# Changing a minibinder against a bacterial hemerythrin-like domain-containing protein

Target sequence: MKVAGELLILTREHHSALSLANKCLNAVKANNEVEIQTLCAKISQNFKMDYSEHFDTEESTIFTFLSEKSDDLAQLCAQLTLEHQQLYKISSELANQPESLEKFGKLLKSHARLENRELFPNIDLLSAPQRRQILNSSAKHGSATIYE

Starting binder sequence: SLRAIINQLRQVLQFLREGEMSAAQAIRFIRFFYNYLKRKAKNENARKAVRLLKKMLKKAARSPVDVEEIEKFLEKLIKILEQEEDDEQEHHQ

Co-folded model of the target and the binder:
Amino acid sequence: MKVAGELLILTREHHSALSLANKCLNAVKANNEVEIQTLCAKISQNFKMDYSEHFDTEESTIFTFLSEKSDDLAQLCAQLTLEHQQLYKISSELANQPESLEKFGKLLKSHARLENRELFPNIDLLSAPQRRQILNSSAKHGSATIYE
Amino acid sequence: SLRAIINQLRQVLQFLREGEMSAAQAIRFIRFFYNYLKRKAKNENARKAVRLLKKMLKKAARSPVDVEEIEKFLEKLIKILEQEEDDEQEHHQ
Repeated sequence: MKVAGELLILTREHHSALSLANKCLNAVKANNEVEIQTLCAKISQNFKMDYSEHFDTEESTIFTFLSEKSDDLAQLCAQLTLEHQQLYKISSELANQPESLEKFGKLLKSHARLENRELFPNIDLLSAPQRRQILNSSAKHGSATIYE
Repeated sequence: SLRAIINQLRQVLQFLREGEMSAAQAIRFIRFFYNYLKRKAKNENARKAVRLLKKMLKKAARSPVDVEEIEKFLEKLIKILEQEEDDEQEHHQ
């Protein structure tokens, strides 16, 4: 299925997030203590900086616009906003609580999938100006969020 | 469900108390929650909750609202919604 152009940057950033989530879950599944500690240190130091522009764009544009379309979408946007905060908190604690790496990986994976599968397909409900605001905001993101 | 909604509000309140969520992030959440609840409010407690949500959003649109004010608002909102949960259980009985 073709991704709407206005969502291309956000979708690429979800691919990076899913790659990170899979690295977390694979390290835990393999009981790879060195990789677990490496990921925990890296995520605790970098995750908020790397993903804050992505989350802010979503909350200020697509969540805001879609939350007005139906109560199901409003509920979904509220849940996704809370999950952004949960991800920030878990990520900040990982250096001191590496046992939470699995919880972080599972949440990041389910979060990105939920947006891709349940939120983004509703882009056609938005007006052209609203869709342009999504594109314009995401186009300002730094390359570090894609790089992971 | 009403219980799930109350749990979400308690998590936001906890994040604010711990200094983990900004006032701006909390207002975004409150906006989305208002959009959800405004179409579902059919009884007195839910309508009180909707009026309270709308008032907070109007205040936040005019000037910055600090974290402590949002915390007090959420405590009041949760109490109203807990009364609605209790009333639903009594009618179900």

All structures and binding outcomes described here came from computational prediction, not from measurement.

## p.Phe29Ile/p.Asn35Asp

The candidate p.Phe29Ile/p.Asn35Asp was predicted to bind far more weakly than the starting design, which remained the template, the best design so far. In the binder's second helix, Phe29 had touched target Ala78, whereas isoleucine reached target Thr81 and Leu82. Asp35 kept asparagine's hydrogen bond to target Ser67 but brought a negative charge against target Glu68, a possible source of repulsion. Binder Gln25 also lost its hydrogen bond to target Gln85.

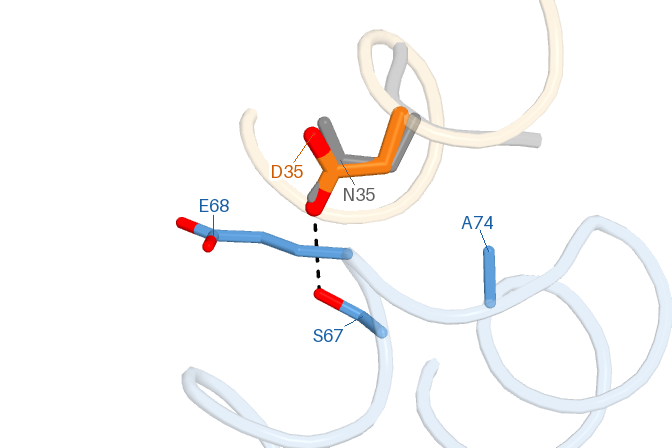
The p.Asn35Asp change near target Ser67, Glu68 and Ala74, with the old side chain gray, the new one orange and target residues blue. Here and below, any dashes link polar atoms that lie close in one sampled model; the text goes by what most predictions agree on, which may be fewer bonds.

## p.Gln25Ile/p.Phe29Ile/p.Phe32His

With p.Gln25Ile/p.Phe29Ile/p.Phe32His, the modelled interface improved, and this candidate became the template. Along the binder's second helix, Ile25 replaced a hydrogen bond to target Gln85 with nonpolar contact, and Ile29 again met target Thr81 and Leu82. His32 gave up phenylalanine's contacts with target Thr64 and Thr81, stayed against Phe63, Cys77 and Ala78, and added a hydrogen bond to Ser67. No single change could be credited, but Ile29's presence here pointed toward Asp35 as the earlier liability.

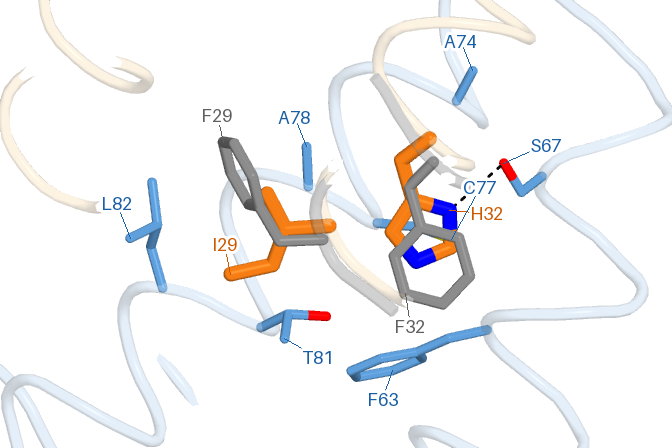
The p.Phe32His and p.Phe29Ile changes among target Phe63, Ser67, Cys77, Ala78, Thr81 and Leu82.

## p.Ser1Thr/p.Phe15His/p.Arg39Lys

The model found p.Ser1Thr/p.Phe15His/p.Arg39Lys far less likely to bind, and the template stood. No reliable complex emerged, so only the old contacts offered clues. Binder Ser1 had no stable partner, but Phe15, in the first helix, had covered target Leu82, Gln85, Gln86 and Lys89, a surface that histidine may have been too polar to suit. Binder Arg39 had engaged target Asp71 and the Glu68 backbone, which lysine might not have reproduced.

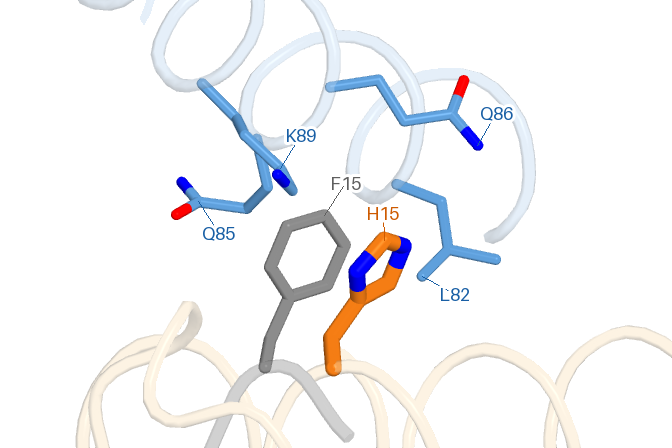
The p.Phe15His change beside target Leu82, Gln85, Gln86 and Lys89.

## p.Gln8Gly/p.Arg28Val

The candidate p.Gln8Gly/p.Arg28Val underperformed severely in silico and was discarded. The model could not place it with confidence. Binder Gln8 had rested on target Leu82, and glycine both lacks a side chain and tends to destabilize helices. Binder Arg28 had formed salt bridges with target Asp56 and Glu59, which short, uncharged valine could not supply.

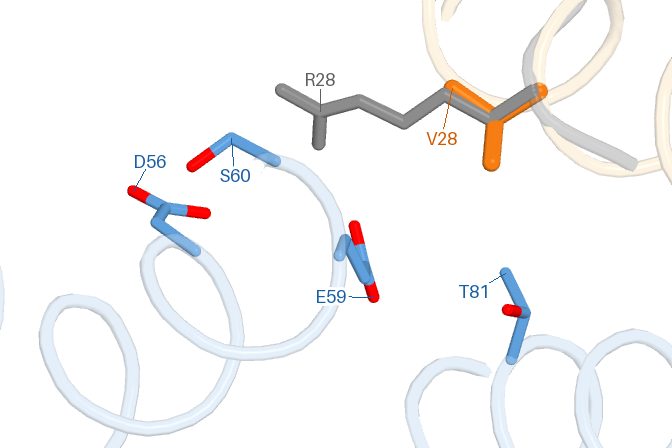
The p.Arg28Val change near target Asp56, Glu59, Ser60 and Thr81.

## p.Val12Thr/p.Phe15Met

Carrying p.Val12Thr/p.Phe15Met, the binder was predicted to bind more tightly and became the new template. Both changes lay in its first helix. Thr12 only grazed target Leu82, which valine had contacted, and Met15 retained target Gln85 and Gln86 while releasing Leu82 and Lys89. Binder Gln11 regained contact with Leu82, and the binder's Ser1 backbone hydrogen-bonded to target Gln75. Flexible, nonpolar methionine may have let the helix settle better, although the contacts did not clearly explain the gain.

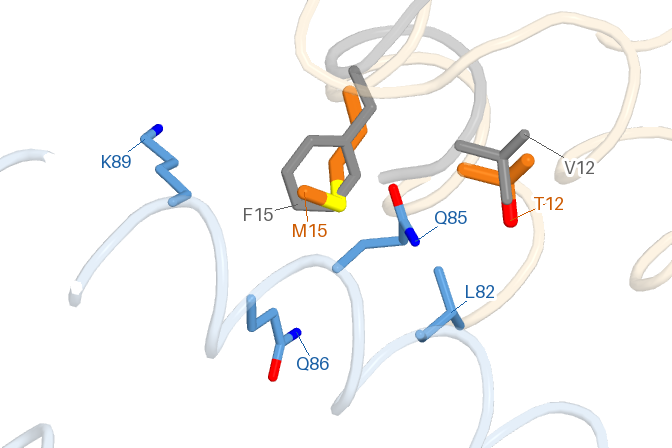
The p.Phe15Met and p.Val12Thr changes facing target Leu82, Gln85, Gln86 and Lys89.

## p.Glu18Met/p.Glu20Arg/p.Tyr36Met

The modelled interface deteriorated with p.Glu18Met/p.Glu20Arg/p.Tyr36Met, so the template was kept. Binder Met18 touched target Lys89 but could not maintain glutamate's salt bridge. In the adjoining loop, Arg20 gained bonds to target Ser92 and Glu93, yet placed a positive charge beside Lys89. Binder Met36 contacted target Ala74 and Gln75, whereas tyrosine had spanned Asp71 and Gln75. Poorer charge pairing and the missing ring were both plausible causes.

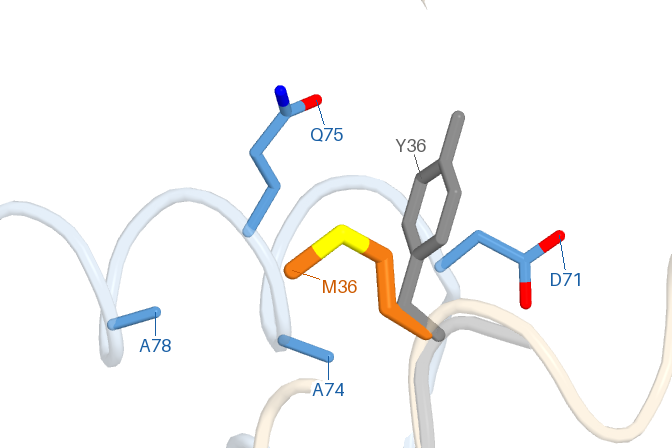
The p.Tyr36Met change near target Asp71, Ala74, Gln75 and Ala78.

## p.Gln8Ile/p.Glu20Asp/p.Tyr36Phe

The candidate p.Gln8Ile/p.Glu20Asp/p.Tyr36Phe performed about as well as the template in silico and was not adopted. Binder Ile8 exchanged glutamine's contact with target Leu82 for Ala78 and Gln79. Binder Asp20 added a salt bridge to target Lys89, which glutamate had simply touched. Binder Phe36 preserved tyrosine's contacts with target Asp71 and Gln75, suggesting that the hydroxyl contributed little.

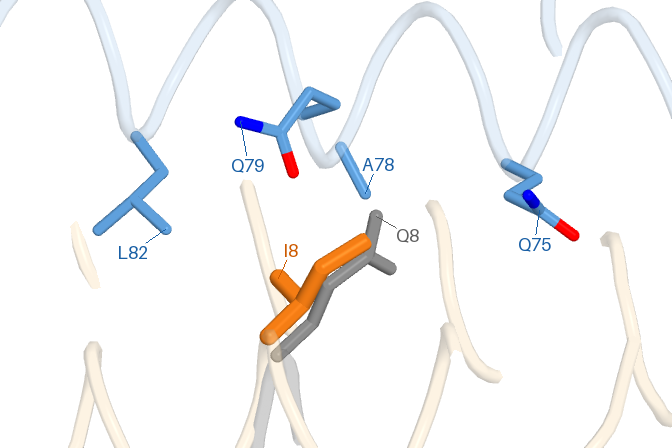
The p.Gln8Ile change near target Gln75, Ala78, Gln79 and Leu82.

## p.Gln8Ile/p.Tyr36Phe/p.Lys42Arg

Predicted binding was essentially unchanged by p.Gln8Ile/p.Tyr36Phe/p.Lys42Arg, and the template stayed. Binder Ile8 again shifted from target Leu82 to Ala78 and Gln79, apparently an even exchange, while Phe36 held tyrosine's place. Binder position 42, in a loop, made no lasting target contact as either lysine or arginine.

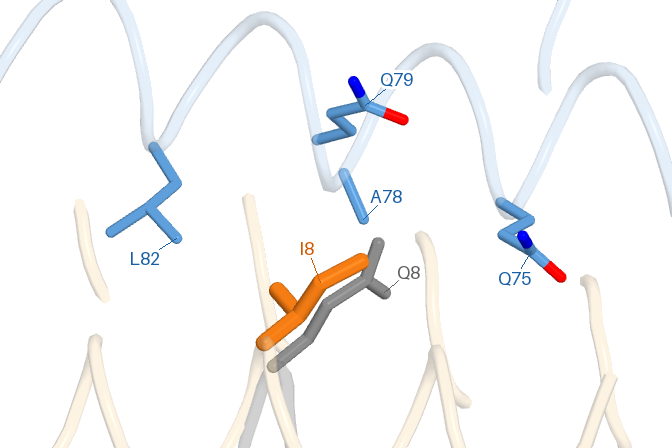
The p.Gln8Ile change with target Gln75, Ala78, Gln79 and Leu82.

## p.Glu20Asp/p.Asp87Glu

With p.Glu20Asp/p.Asp87Glu, the modelled interface was no better or worse, leaving the template in place. Binder position 87, in the fourth helix, did not engage the target with either residue. Binder Asp20 again added a salt bridge to target Lys89. Its lack of benefit may have reflected the cost of pulling charged groups away from water.

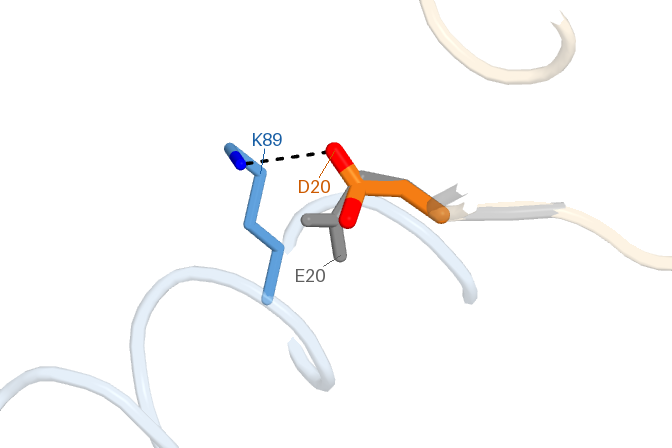
The p.Glu20Asp change beside target Lys89.

## p.Asn35Ser/p.Tyr36Thr

Much weaker binding was predicted for p.Asn35Ser/p.Tyr36Thr, which was set aside. Binder Ser35 lost asparagine's hydrogen bond to target Ser67 and only brushed Glu68. Binder Thr36 hydrogen-bonded to target Asp71 but no longer reached Gln75. The smaller side chains probably left this end of the second helix poorly supported, and the binder's first helix also lost contacts with target Gln75 and Gln86.

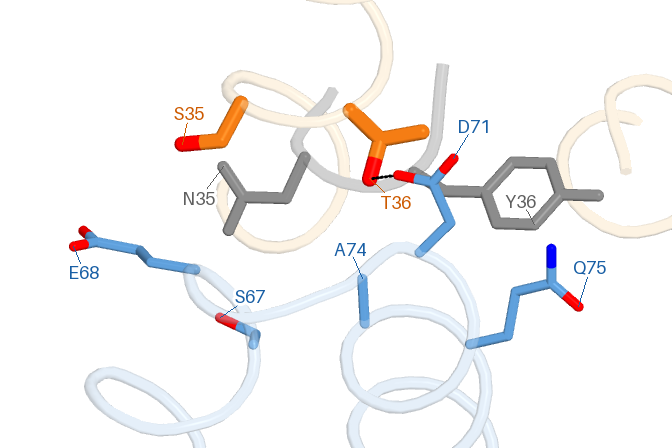
The p.Tyr36Thr and p.Asn35Ser changes near target Ser67, Glu68, Asp71 and Gln75.

## p.Glu18Lys/p.Met21Phe/p.Ile29Val

By the model, p.Glu18Lys/p.Met21Phe/p.Ile29Val was far less likely to bind, and the template was retained. No dependable binding arrangement was found. Lysine at binder position 18 would have turned a salt bridge with target Lys89 into repulsion. Rigid phenylalanine might not have fitted where the binder's loop residue Met21 touched target Gln85, and valine offered less bulk than Ile29 against target Thr81 and Leu82.

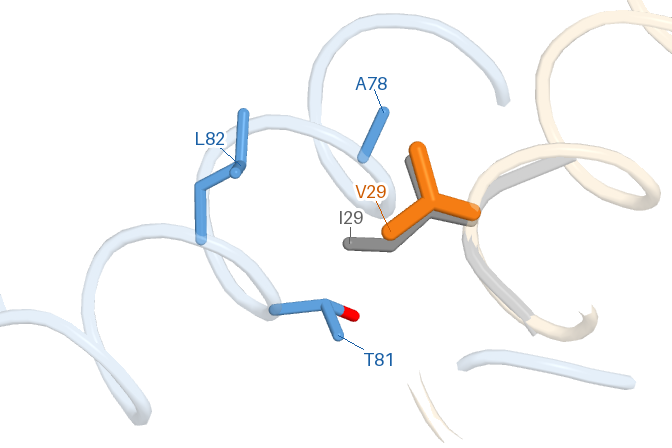
The p.Ile29Val change, overlaid on the template's pose, near target Ala78, Thr81 and Leu82.

## p.Thr12Ile/p.Met21Asn/p.Arg28Glu

The candidate p.Thr12Ile/p.Met21Asn/p.Arg28Glu underperformed badly in silico and was dropped. Its position on the target was uncertain. Glutamate at binder position 28 would have faced the acidic target Asp56 and Glu59, making repulsion a likely factor. The binder also acquired a shorter, polar residue where Met21 had met target Gln85, and a larger one where Thr12 had skimmed target Leu82.

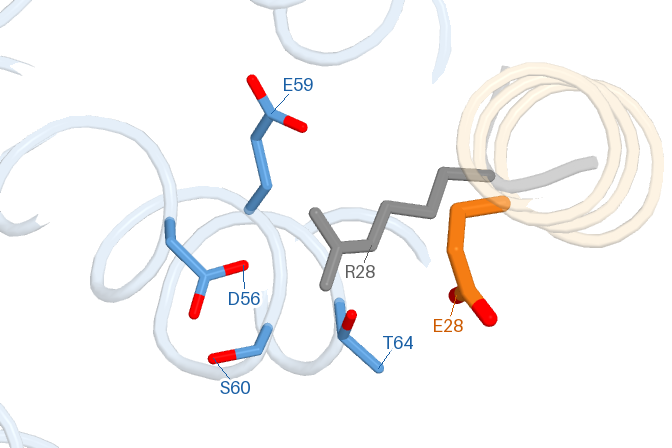
The p.Arg28Glu change, overlaid on the template's pose, near target Asp56, Glu59, Ser60 and Thr64.

## p.Glu20Asp/p.Tyr36Phe

For p.Glu20Asp/p.Tyr36Phe, predicted binding stayed level, and the template remained. Binder Asp20 paired with target Lys89, and Phe36 lay against target Asp71 and Gln75 as tyrosine had. The same pair had given a similar result alongside p.Gln8Ile, so that change also appeared neutral.

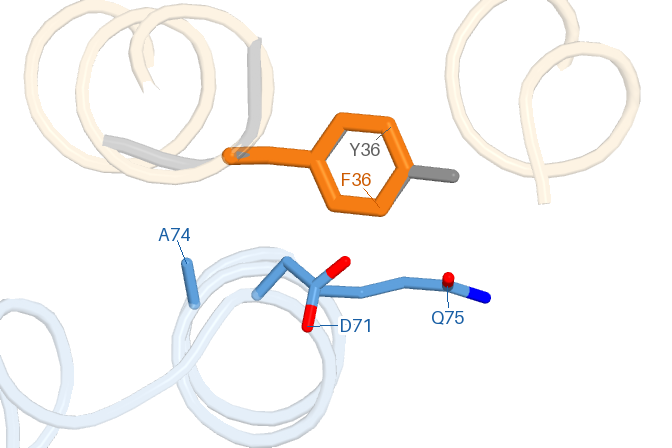
The p.Tyr36Phe change beside target Asp71, Ala74 and Gln75.

## p.Gln11Ser/p.Glu20Arg/p.Lys38Leu

The modelled interface deteriorated sharply under p.Gln11Ser/p.Glu20Arg/p.Lys38Leu, and these changes were not kept. Binder Ser11 still touched target Leu82 but lost glutamine's hydrogen bond to Gln86. Leucine at binder position 38 removed a salt bridge with target Glu68, and binder Ile29 slipped off Leu82. Binder Arg20 again bonded to target Ser92 and Glu93 while lying against Lys89, without offsetting the apparent cost of these losses.

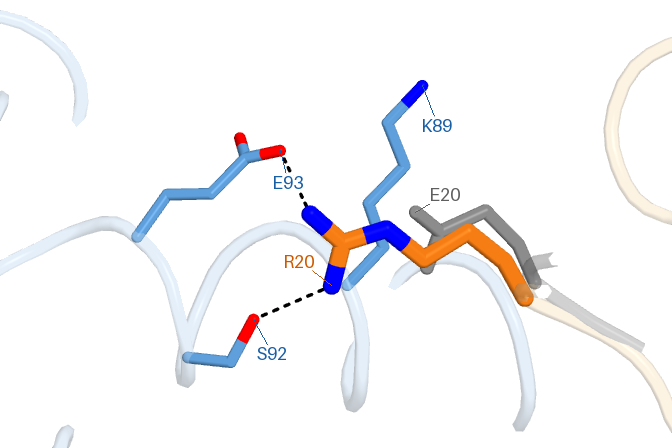
The p.Glu20Arg change near target Lys89, Ser92 and Glu93.

## p.Leu9Ala/p.Gln11Met/p.Phe32 restored by p.His32Phe

The candidate p.Leu9Ala/p.Gln11Met/p.His32Phe roughly matched the template in silico and did not replace it. Binder position 9 had no stable target partner before or after. Binder Met11 and Phe32 kept their predecessors' packing but lost hydrogen bonds to target Gln86 and Ser67, respectively, and binder Glu18 lost its salt bridge. These bonds seemed dispensable here, perhaps because binder Ala4 and Gln8 gained contacts around target Gln75 and Ala78.

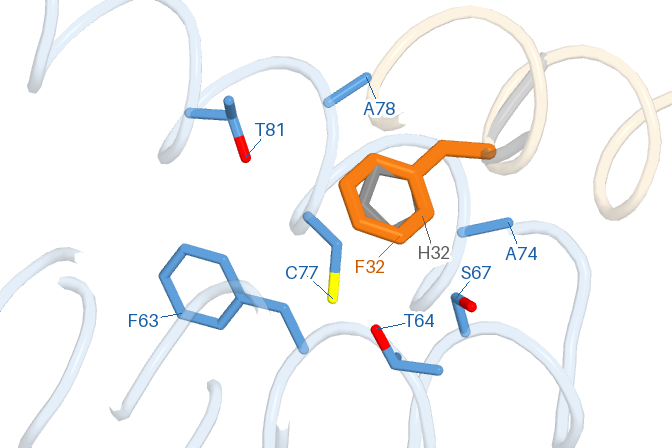
The p.His32Phe change among target Phe63, Ser67, Cys77 and Ala78.

## p.Ile25Leu/p.Arg28Gln/p.Lys38His

With p.Ile25Leu/p.Arg28Gln/p.Lys38His, the binder was predicted to bind more weakly, so the template stood. Binder Leu25 kept isoleucine's contact with target Gln85 and added Thr81. However, binder Gln28 merely grazed target Glu59, without arginine's salt bridges, and His38 lost lysine's pairing with target Glu68. Removing positive charge opposite this acidic surface probably outweighed the extra packing.

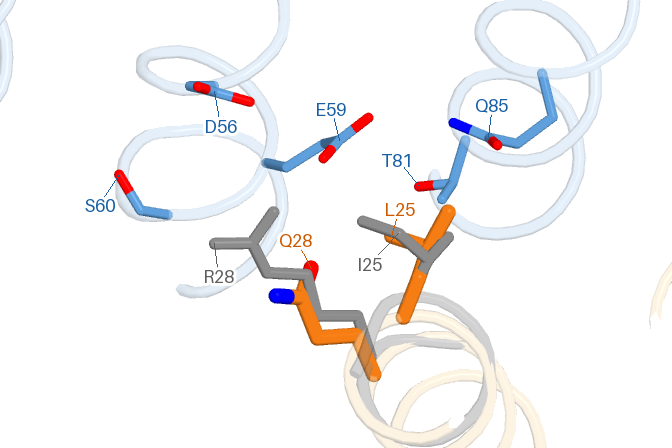
The p.Ile25Leu and p.Arg28Gln changes near target Asp56, Glu59, Thr81 and Gln85.

## p.Ala4Leu/p.Met15Ala/p.Arg28Thr

A large decline in predicted binding followed p.Ala4Leu/p.Met15Ala/p.Arg28Thr, and the template was kept. Binder Leu4 made fuller contact with target Gln75 than alanine had. But binder Ala15 no longer reached target Gln85 and Gln86, and Thr28 lost hold of target Asp56 and Glu59. Shortening side chains on both binding helices probably cost more than leucine added.

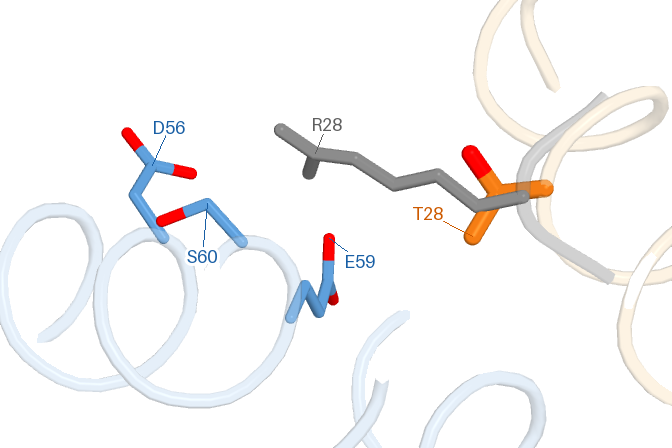
The p.Arg28Thr change opposite target Asp56, Glu59 and Ser60.

## p.Gln8Tyr/p.Met21Ile/p.His32Tyr

The candidate p.Gln8Tyr/p.Met21Ile/p.His32Tyr was much less likely to bind, by the model, and was not carried forward. Binder Tyr8 left target Leu82 for Gln75 and Gln79, while Ile21 preserved methionine's contact with target Gln85. Binder Tyr32 exchanged histidine's hydrogen bond to target Ser67 for bonds to Thr81 and the Glu59 backbone. The bulky rings may have displaced the binder's first helix, whose Ser1, Ile5 and Gln11 lost earlier contacts, but the cause remained unclear.

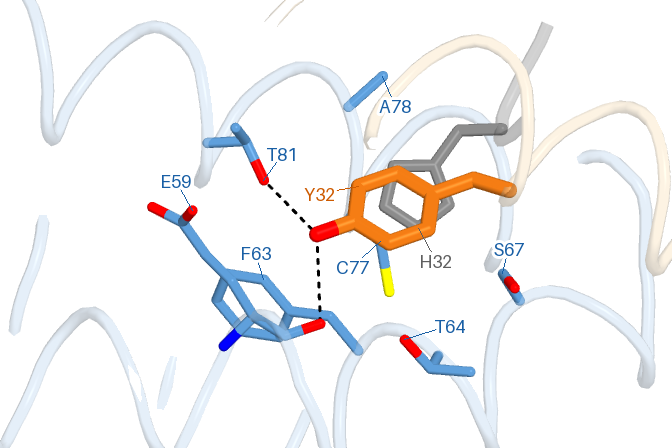
The p.His32Tyr change among target Glu59, Phe63, Thr64, Ser67, Cys77, Ala78 and Thr81.

## The design with p.Val12Thr/p.Phe15Met/p.Gln25Ile/p.Phe29Ile/p.Phe32His

This was the best design overall. It had a confidently modelled interface and was predicted to bind far more tightly than the starting binder.

Final binder sequence: SLRAIINQLRQTLQMLREGEMSAAIAIRIIRHFYNYLKRKAKNENARKAVRLLKKMLKKAARSPVDVEEIEKFLEKLIKILEQEEDDEQEHHQ

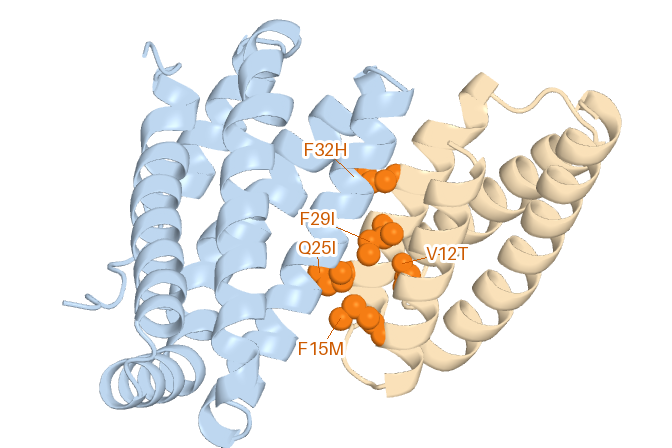
The whole final complex, with the target pale blue, the binder pale orange and side chains differing from the start as orange spheres.

## What the predictions favored

Because changes came in groups, these preferences were inferences. The predictions favored an interface carried by the binder's first two helices, with nonpolar side chains at its center: isoleucines at 25 and 29 against target Thr81, Leu82 and Gln85, and methionines at 15 and 21 beside target Gln85. Binder position 32 suited histidine or phenylalanine against target Phe63, Cys77 and Ala78. Position 35 suited asparagine beside target Ser67, and position 36 an aromatic ring over target Asp71 and Gln75.

Around that center, the predictions favored complementary charges: binder Arg28 opposite target Asp56 and Glu59, Lys38 opposite target Glu68, Lys40 opposite target Asp71, and acidic residues at 18 and 20 near target Lys89. Every candidate that replaced Arg28, Met21, Asn35 or Lys38 fared worse. The patterns to avoid were like charges facing each other, short side chains at binder positions 15 and 36, and possibly tyrosine at 8 or 32. An added hydrogen bond or salt bridge did not reliably improve predicted binding.